Design review: a minibinder against a Methanobacterium iron-sulfur binding protein

The target was an iron-sulfur binding protein from Methanobacterium.

Target sequence: MTSKGQKTCSDTNSAGVSDPMRIRAHHLLCMQGFQGYGYTKDFALHMLKVVDHIINNPLCELDIITGCDEICMHCPHKVGEICYKKPHADENIKKMDLTVLEKLGMLEGSKVKAGKIFEEVNQSFKTREDAREVCGNCLWLDKCLWFMRKPI

Starting binder sequence: DEEVEEEIERIVRSIASSGRNISVLIYDEENDNFYFFVFPFDRNRSLEDIVRDFSRDARLFLRSPRMSRRARRRALRQILRALRRLRRRQ

Backbone model:
């Protein structure tokens, strides 16, 4: 009888054998409410894989960054490390990331366990007003389940 | 749909302390769109808060704008399937 191998971010090459998974800060919010509007089927399926990996591997370490991350890897608007969805999109998205880091009390490059991160986000963003500090100009705000379930 | 809501509540109560989360992806062919449902169980919250929040979030998801009736039925089945699978794994 053979035992099954342990699957974690640090144990397999699913995210790089020794490397934490890189997640840009504002995606910690979007993962919880993304609905696919304006994106391709391939991107949506990749987003699901990343989200499922995070929620099923609580011991996985995440490297919280302000540039393109694991989710961006399949974004149709990415060229290299820069988002070109619309003029100045990368600069604006980076400002969102920096705001999330400030609200969480974290610095860029901080490591966190996947099993704790959504809880920490939701504790720092309890109301729609809190969320608007990051997402106030998001085109999809009225369709985001994470935002819509927050109290006014 | 009260009997479905009661089954969802019952399962959520049984798995709330598991420390696990669920996710569901639905493709709606009629609208060529995707809908995600992600619920991270928060161990710092009471069981009653978790149950209330899950039920609210599931209702919001199932009432997503422009989600077709067929996609909604599939979404409900997939939520139940995910919950039942998680219950069996504990």
């Amino acid at each position: 009888m053979t035992s099954k191998g342990q699957k974690t971010c640090s144990d397999t090459n699913s995210a790089g054998v020794s490397d934490p998974m890189r997640i840009r800060a504002h995606h910690l919010l979007c993962m919880q409410g993304f609905q696919g509007y304006g994106y391709t089927k391939d991107f949506a399926l990749h987003m699901l894989k990343v989200v499922d990996h995070i929620i099923n591997n609580p011991l996985c370490e995440l490297d919280i960054i302000t540039g393109c991350d694991e989710i961006c890897m399949h974004c149709p608007h990415k060229v290299g490390e820069i988002c070109y969805k619309k003029p100045h999109a990368d600069e604006n998205i980076k400002k969102m990331d920096l705001t999330v880091l400030e609200k969480l009390g974290m610095l860029e490059g901080s490591k966190v366990k996947a099993g704790k991160i959504f809880e920490e986000v939701n504790q720092s963003f309890k109301t729609r007003e809190d969320a608007r500090e990051v997402c106030g100009n998001c085109l999809w705000l009225d369709k985001c389940l994470w935002f819509m379930r927050k109290p006014i | 749909d009260e009997e479905v809501e009661e089954e969802i509540e019952r399962i959520v109560r049984s798995i709330a302390s598991s420390g696990r989360n669920i996710s569901v992806l639905i493709y709606d062919e009629e609208n060529d769109n995707f809908y995600f449902f992600v619920f991270p169980f928060d161990r710092n919250r009471s069981l009653e808060d978790i149950v209330r929040d899950f039920s609210r979030d599931a209702r919001l998801f199932l009432r997503s704008p422009r989600m077709s009736r067929r996609a909604r039925r599939r979404a409900l089945r997939q939520i139940l399937r995910a919950l039942r699978r998680l219950r069996r794994r504990q």

The structures and binding effects described here, however plausible, were computed and never measured.

1. The first design changed Asn33 to Trp and Phe34 to His in the binder's second strand. Asn33 had rested on target Tyr37, and Phe34 on target Lys41 and Ala44. With both introduced, binding was predicted to weaken. The binder could not be placed reliably on the target, and neither change could be blamed alone. The starting sequence remained the working design.

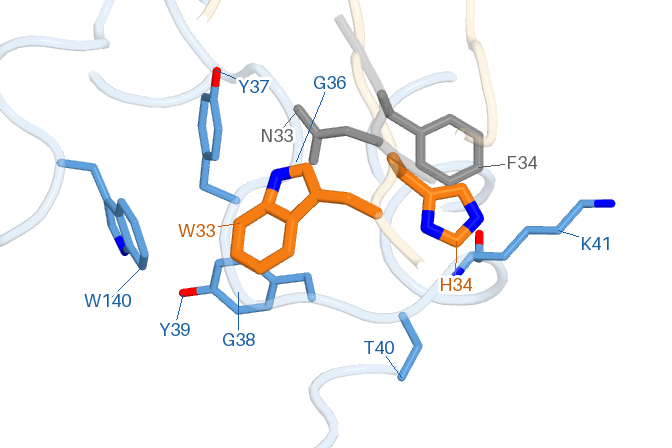
Binder Asn33 to Trp and Phe34 to His near target Tyr37 and Lys41, with old side chains in gray, new ones in orange and target residues in blue. These views use one predicted model apiece and draw its polar contacts as dashes; the text goes by what most predictions agree on, which may be fewer bonds.

2. Binder Phe36 to Ile replaced a second-strand ring that touched target Phe34, Ala44, Met47 and Leu48. Predicted binding was about flat against the working design, and the change was not kept. Isoleucine retained target Phe34 and Leu48 and the backbone hydrogen bond to target Gln35, which suggested that a smaller hydrophobic residue could do much of the same job.

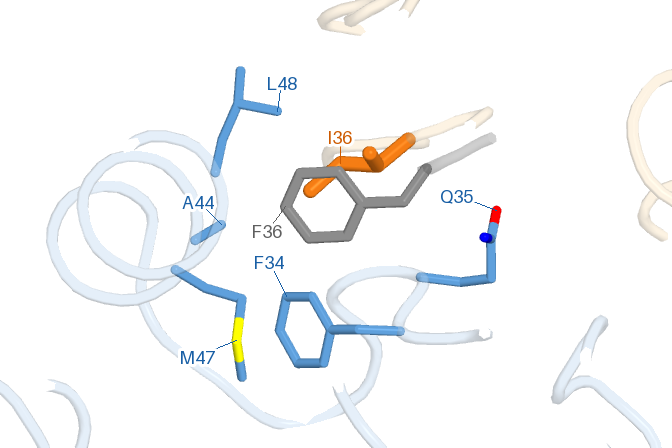
Binder Phe36 to Ile among target Phe34, Gln35, Ala44, Met47 and Leu48.

3. Binder Phe34 to Leu exchanged the ring lying on target Lys41 and Ala44 for a branched aliphatic group. This seemed to leave modelled affinity lower, and it was dropped. No dependable bound arrangement emerged, so there were no contacts to explain the loss.

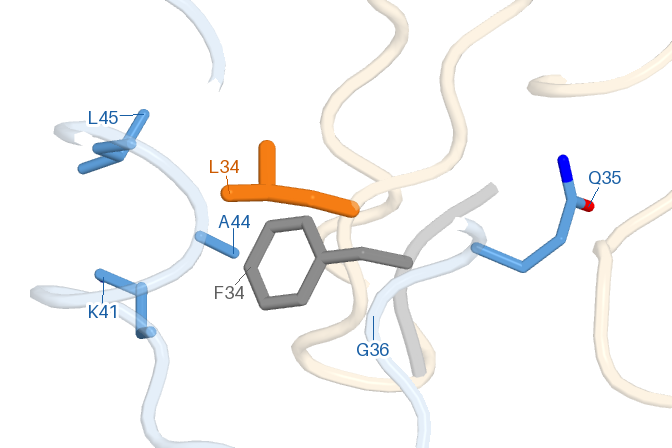
Binder Phe34 to Leu beside target Lys41, Ala44 and Leu45.

4. Arg20 to Phe altered a binder loop residue that had no lasting contact with the target. The variant was predicted to be a greatly improved binder and became the working design. Phe20 made no lasting contact either, but neighbouring Asn21 gained a hydrogen bond to the backbone of target Ile55. The effect may have been indirect, through settling the loop before the first strand, though the contacts hardly explained its size.

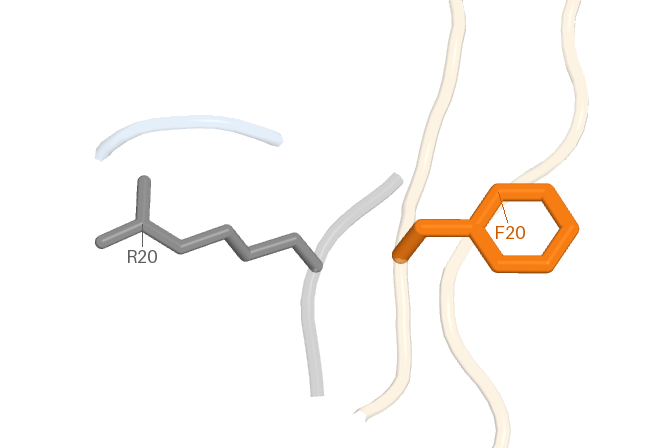
Binder Arg20 to Phe, with no target residue near enough to be drawn.

5. Binder Phe34 to Leu was tried again, now alongside Phe20, removing the ring from target Lys41 and Ala44. With leucine introduced, binding was predicted to weaken sharply, and the working design stood. Leu34 held only Ala44, while binder Tyr27 met Lys41 and binder Asn21 lost its new hydrogen bond. Leucine may have fitted this stretch of target helix less well and shifted the binder's seating.

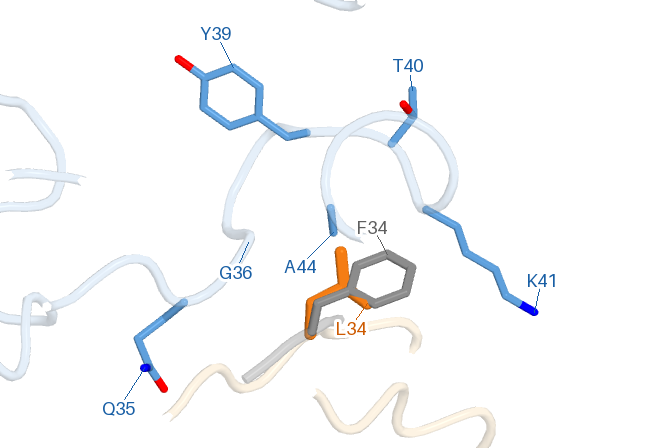
Binder Phe34 to Leu near target Thr40, Lys41 and Ala44.

6. This design paired Phe34 to Leu with Leu60 to Met in the binder's second helix. Phe34 had covered target Lys41 and Ala44, and Leu60 target Met148 and Arg149. Computed binding was far down against the working design, and neither change was kept. Leu34 reached both of the ring's partners and Met60 lay on target Leu145 and Met148, but the hydrogen bonds from binder Asn21 and the Phe36 backbone disappeared. Since Leu34 alone had been similarly costly, the methionine's own effect remained unclear.

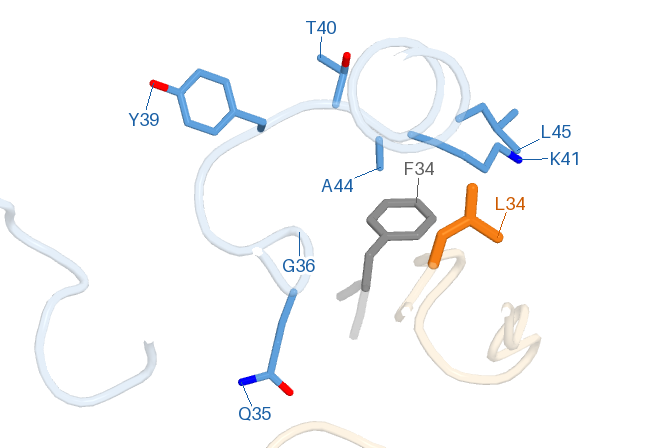
Binder Phe34 to Leu with target Gln35, Lys41, Ala44 and Leu45.

7. Binder Phe36 to Trp enlarged the ring that sat among target Phe34, Ala44, Met47 and Leu48. It appeared to leave predicted affinity lower and was set aside. Tryptophan gave up Ala44, reached target Val51 and formed a hydrogen bond to the backbone of target Met31. These additions did not explain the decline; possibly a site that accepted isoleucine and phenylalanine was strained by the larger indole.

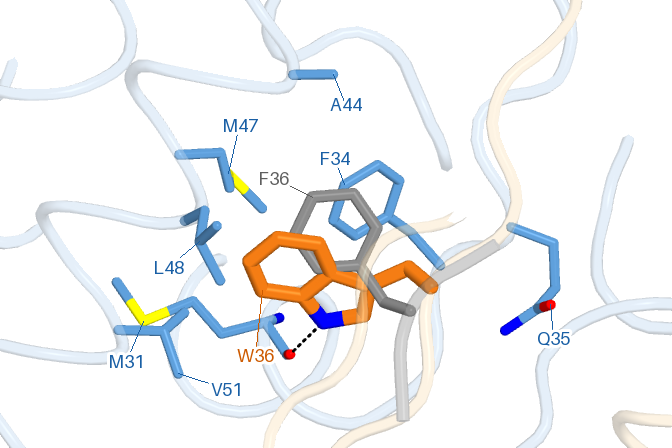
Binder Phe36 to Trp among target Met31, Phe34, Met47, Leu48 and Val51.

8. Binder Phe34 to Pro put a small, rigid residue where the ring had met target Lys41 and Ala44. In the prediction, the variant behaved much like the working design, and it was not adopted. Proline touched target Phe34 and Ala44, while target Lys41 gained packing from binder Tyr27 and a salt bridge from binder Glu29. These gains may have offset the loss of the Asn21 and Phe36 hydrogen bonds on the binder's side. An aromatic ring was apparently not the only workable choice here.

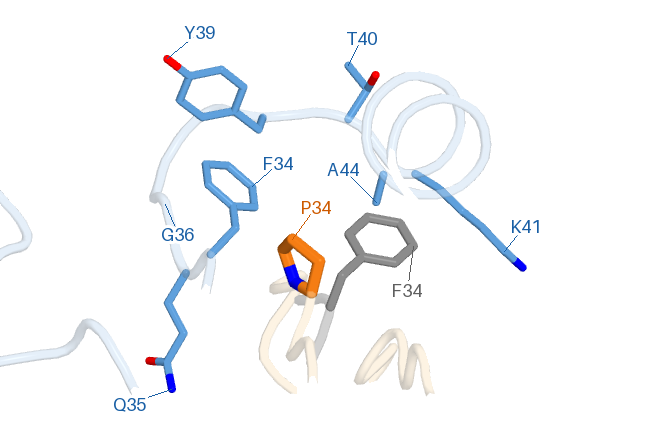
Binder Phe34 to Pro beside target Phe34, Lys41 and Ala44.

9. Binder Phe34 to Met offered target Lys41 and Ala44 a flexible chain in place of the ring. Once methionine was introduced, binding was expected to weaken, so phenylalanine stayed. Met34 kept both partners and several contacts formed elsewhere, leaving no obvious cause. With leucine also disfavored and proline tolerated, shape or rigidity may have mattered more than hydrophobicity alone.

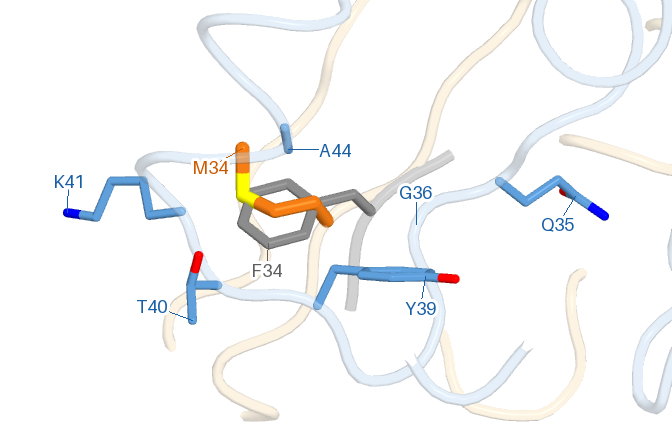
Binder Phe34 to Met near target Tyr39, Lys41 and Ala44.

10. Asp57 to Glu lengthened an acidic residue in the binder's second helix that lay against target Arg149 and formed a salt bridge with it. Predicted binding was down against the working design, and aspartate was retained. Glutamate preserved both interactions, but binder Arg56 lost its contact with Arg149 and the backbone of binder Val38 gained a hydrogen bond to it. The extra methylene perhaps held the target arginine in a less favorable position.

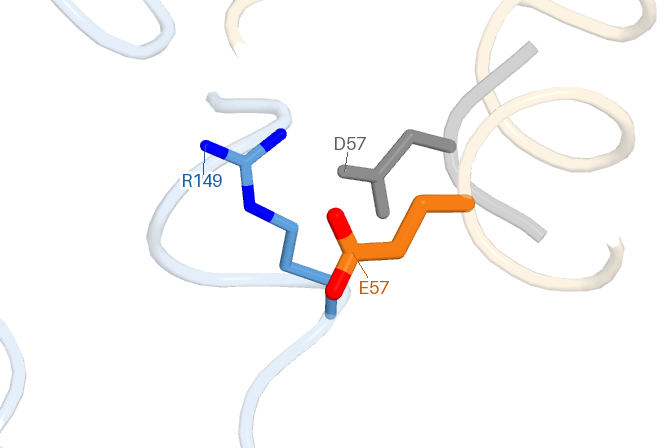
Binder Asp57 to Glu beside target Arg149.

11. Asn21 to Trp, in the binder's first strand, replaced a residue that touched target Ile55 and hydrogen-bonded to its backbone. The change seemed to leave computed affinity lower and was discarded. Tryptophan spread across target Gln32, Val51, Ile55 and Phe118 but lacked that hydrogen bond. Binder Val38 lost target Val51, binder Pro40 lost target Phe118, and the backbone bond from binder Phe36 to target Gln35 broke. The bulky ring probably gained its contacts at its neighbours' expense.

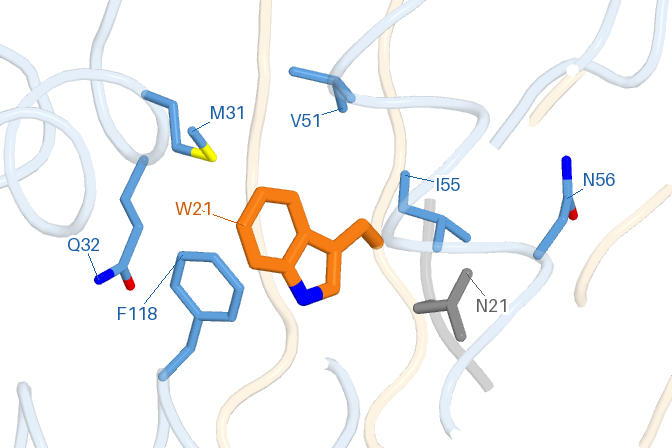
Binder Asn21 to Trp among target Gln32, Val51, Ile55 and Phe118.

12. Pro40 to Leu changed a residue in the binder's second strand that rested on target Phe118. The variant was modelled as an improved binder and became the working design. Leucine kept Phe118 and added target Gln32 and Ile55, although binder Val38 and Asp42 lost their packing on target Val51 and Glu119, respectively. Its longer nonpolar side chain likely filled the largely hydrophobic space between Ile55 and Phe118 better.

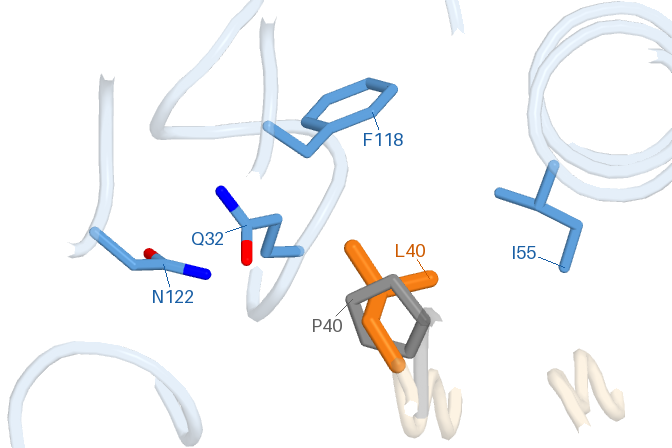
Binder Pro40 to Leu among target Gln32, Ile55 and Phe118.

13. This design combined Ser18 to Arg in the binder's first helix with Ser64 to Ile in the loop after its second. Ser18 had no persistent target contact, and Ser64 only grazed target Gln35. With the pair introduced, binding was predicted to improve, and both entered the working design. Arg18 still had no regular partner, whereas Ile64 settled against target Gln35 and Leu145. Added nonpolar packing was a plausible reason, but the two changes were never tested separately.

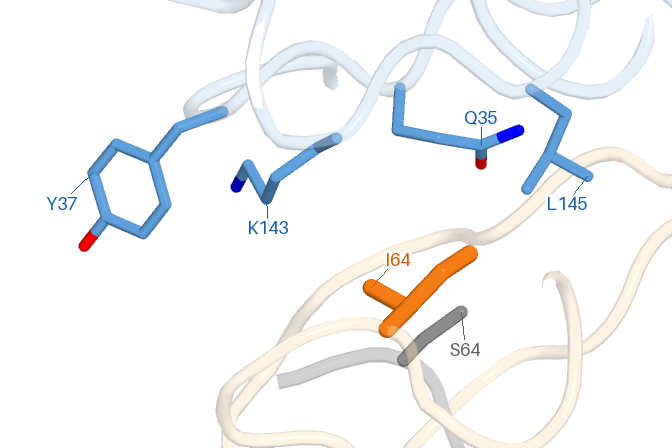
Binder Ser64 to Ile near target Gln35, Tyr37, Lys143 and Leu145.

14. Binder Phe34 to Leu and Phe36 to Ile replaced two second-strand rings, the first on target Lys41 and Ala44, the second on target Ala44, Met47 and Leu48. Modelled binding was down against the working design, and both rings stayed. Leu34 kept its partners and added a backbone hydrogen bond with target Gly36. Ile36 touched target Phe34, Met47 and Leu48 but lost the bond to target Gln35, and binder Leu25 lost target Ala44 and Leu45. The result was consistent with the earlier Leu34 designs, though this pair could not apportion the cost.

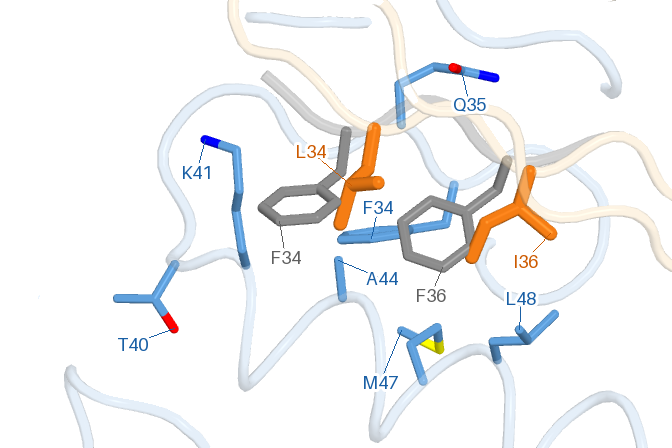
Binder Phe34 to Leu and Phe36 to Ile against target Phe34, Lys41, Ala44, Met47 and Leu48.

15. Ile11 to Val shortened a residue in the binder's first helix that had no sustained contact with the target. It appeared to leave predicted affinity about where it was, and it was not carried forward. Valine did not engage the target either, so this conservative change probably left the interface undisturbed.

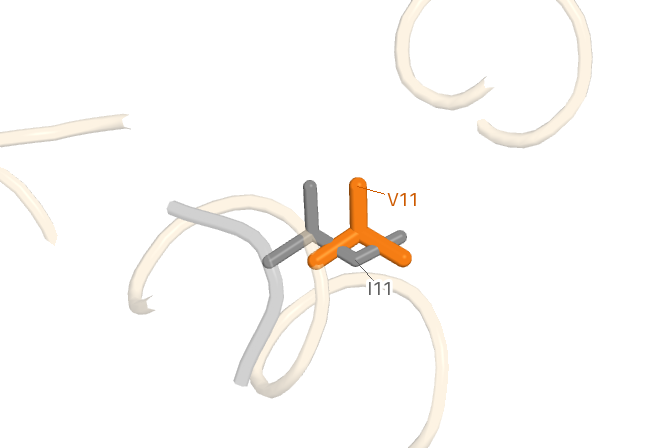
Binder Ile11 to Val, with no target residue close enough to appear.

16. Leu25 to His put a polar ring in the binder's first strand, where leucine had lain across target Ala44, Leu45 and Leu48. The variant was predicted to be a severely compromised binder and was rejected. Histidine kept only Leu48, and the hydrogen bonds from binder Asn21 to target Ile55 and from binder Asn44 to target Glu119 were lost. This nonpolar face of the target helix probably offered nothing to repay the burial of histidine's nitrogens.

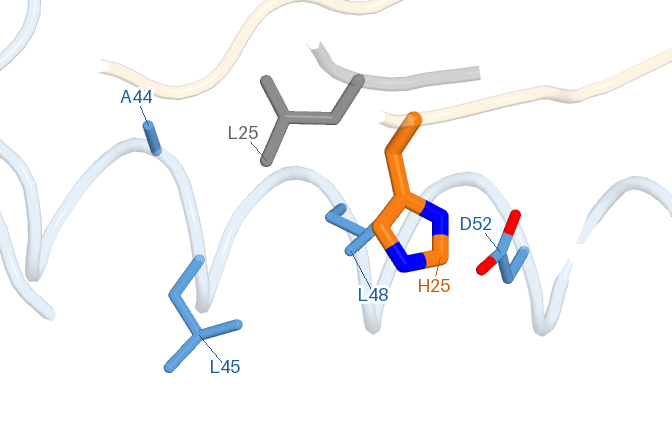
Binder Leu25 to His beside target Ala44, Leu45, Leu48 and Asp52.

The best design overall was design 13, which carried Ser18 to Arg, Arg20 to Phe, Pro40 to Leu and Ser64 to Ile. It was predicted to bind far better than the start, and its interface was modelled with confidence.

Final binder sequence: DEEVEEEIERIVRSIASRGFNISVLIYDEENDNFYFFVFLFDRNRSLEDIVRDFSRDARLFLRIPRMSRRARRRALRQILRALRRLRRRQ

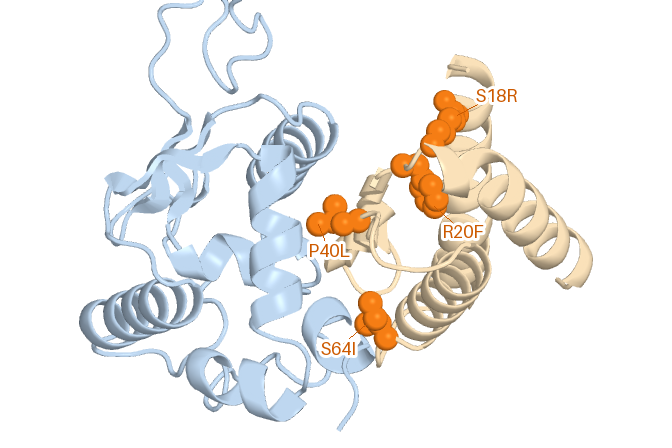
The whole final complex, with the target in pale blue, the binder in pale orange and the side chains that differ from the start as orange spheres.

The predictions favored a hydrophobic strand surface, built on binder Leu25, Phe34 and Phe36, against the target helix from Lys41 to Leu48. Position 25 preferred leucine to polar histidine, position 34 did best with phenylalanine or proline, and position 36 accepted phenylalanine or isoleucine. Leucine at binder position 40 usefully extended this packing to target Ile55 and Phe118. Binder Leu60, Phe61 and Ile64 covered a second nonpolar patch around target Leu145 and Met148, with Ile64 favored only as tested, together with Arg18. Phenylalanine at binder position 20 was strongly favored despite making no steady contact.

Around this core, the predictions favored short polar residues, with binder Asn21 at the backbone of target Ile55 and binder Asp57 at target Arg149. Binder Ser23 also bonded to target Asp52, and binder Arg43 and Asn44 to target Glu119, though these were never varied. The binder changes to avoid, as modelled, were histidine at 25, leucine or methionine at 34, tryptophan at 21 or 36, and glutamate at 57, even where they brought new contacts.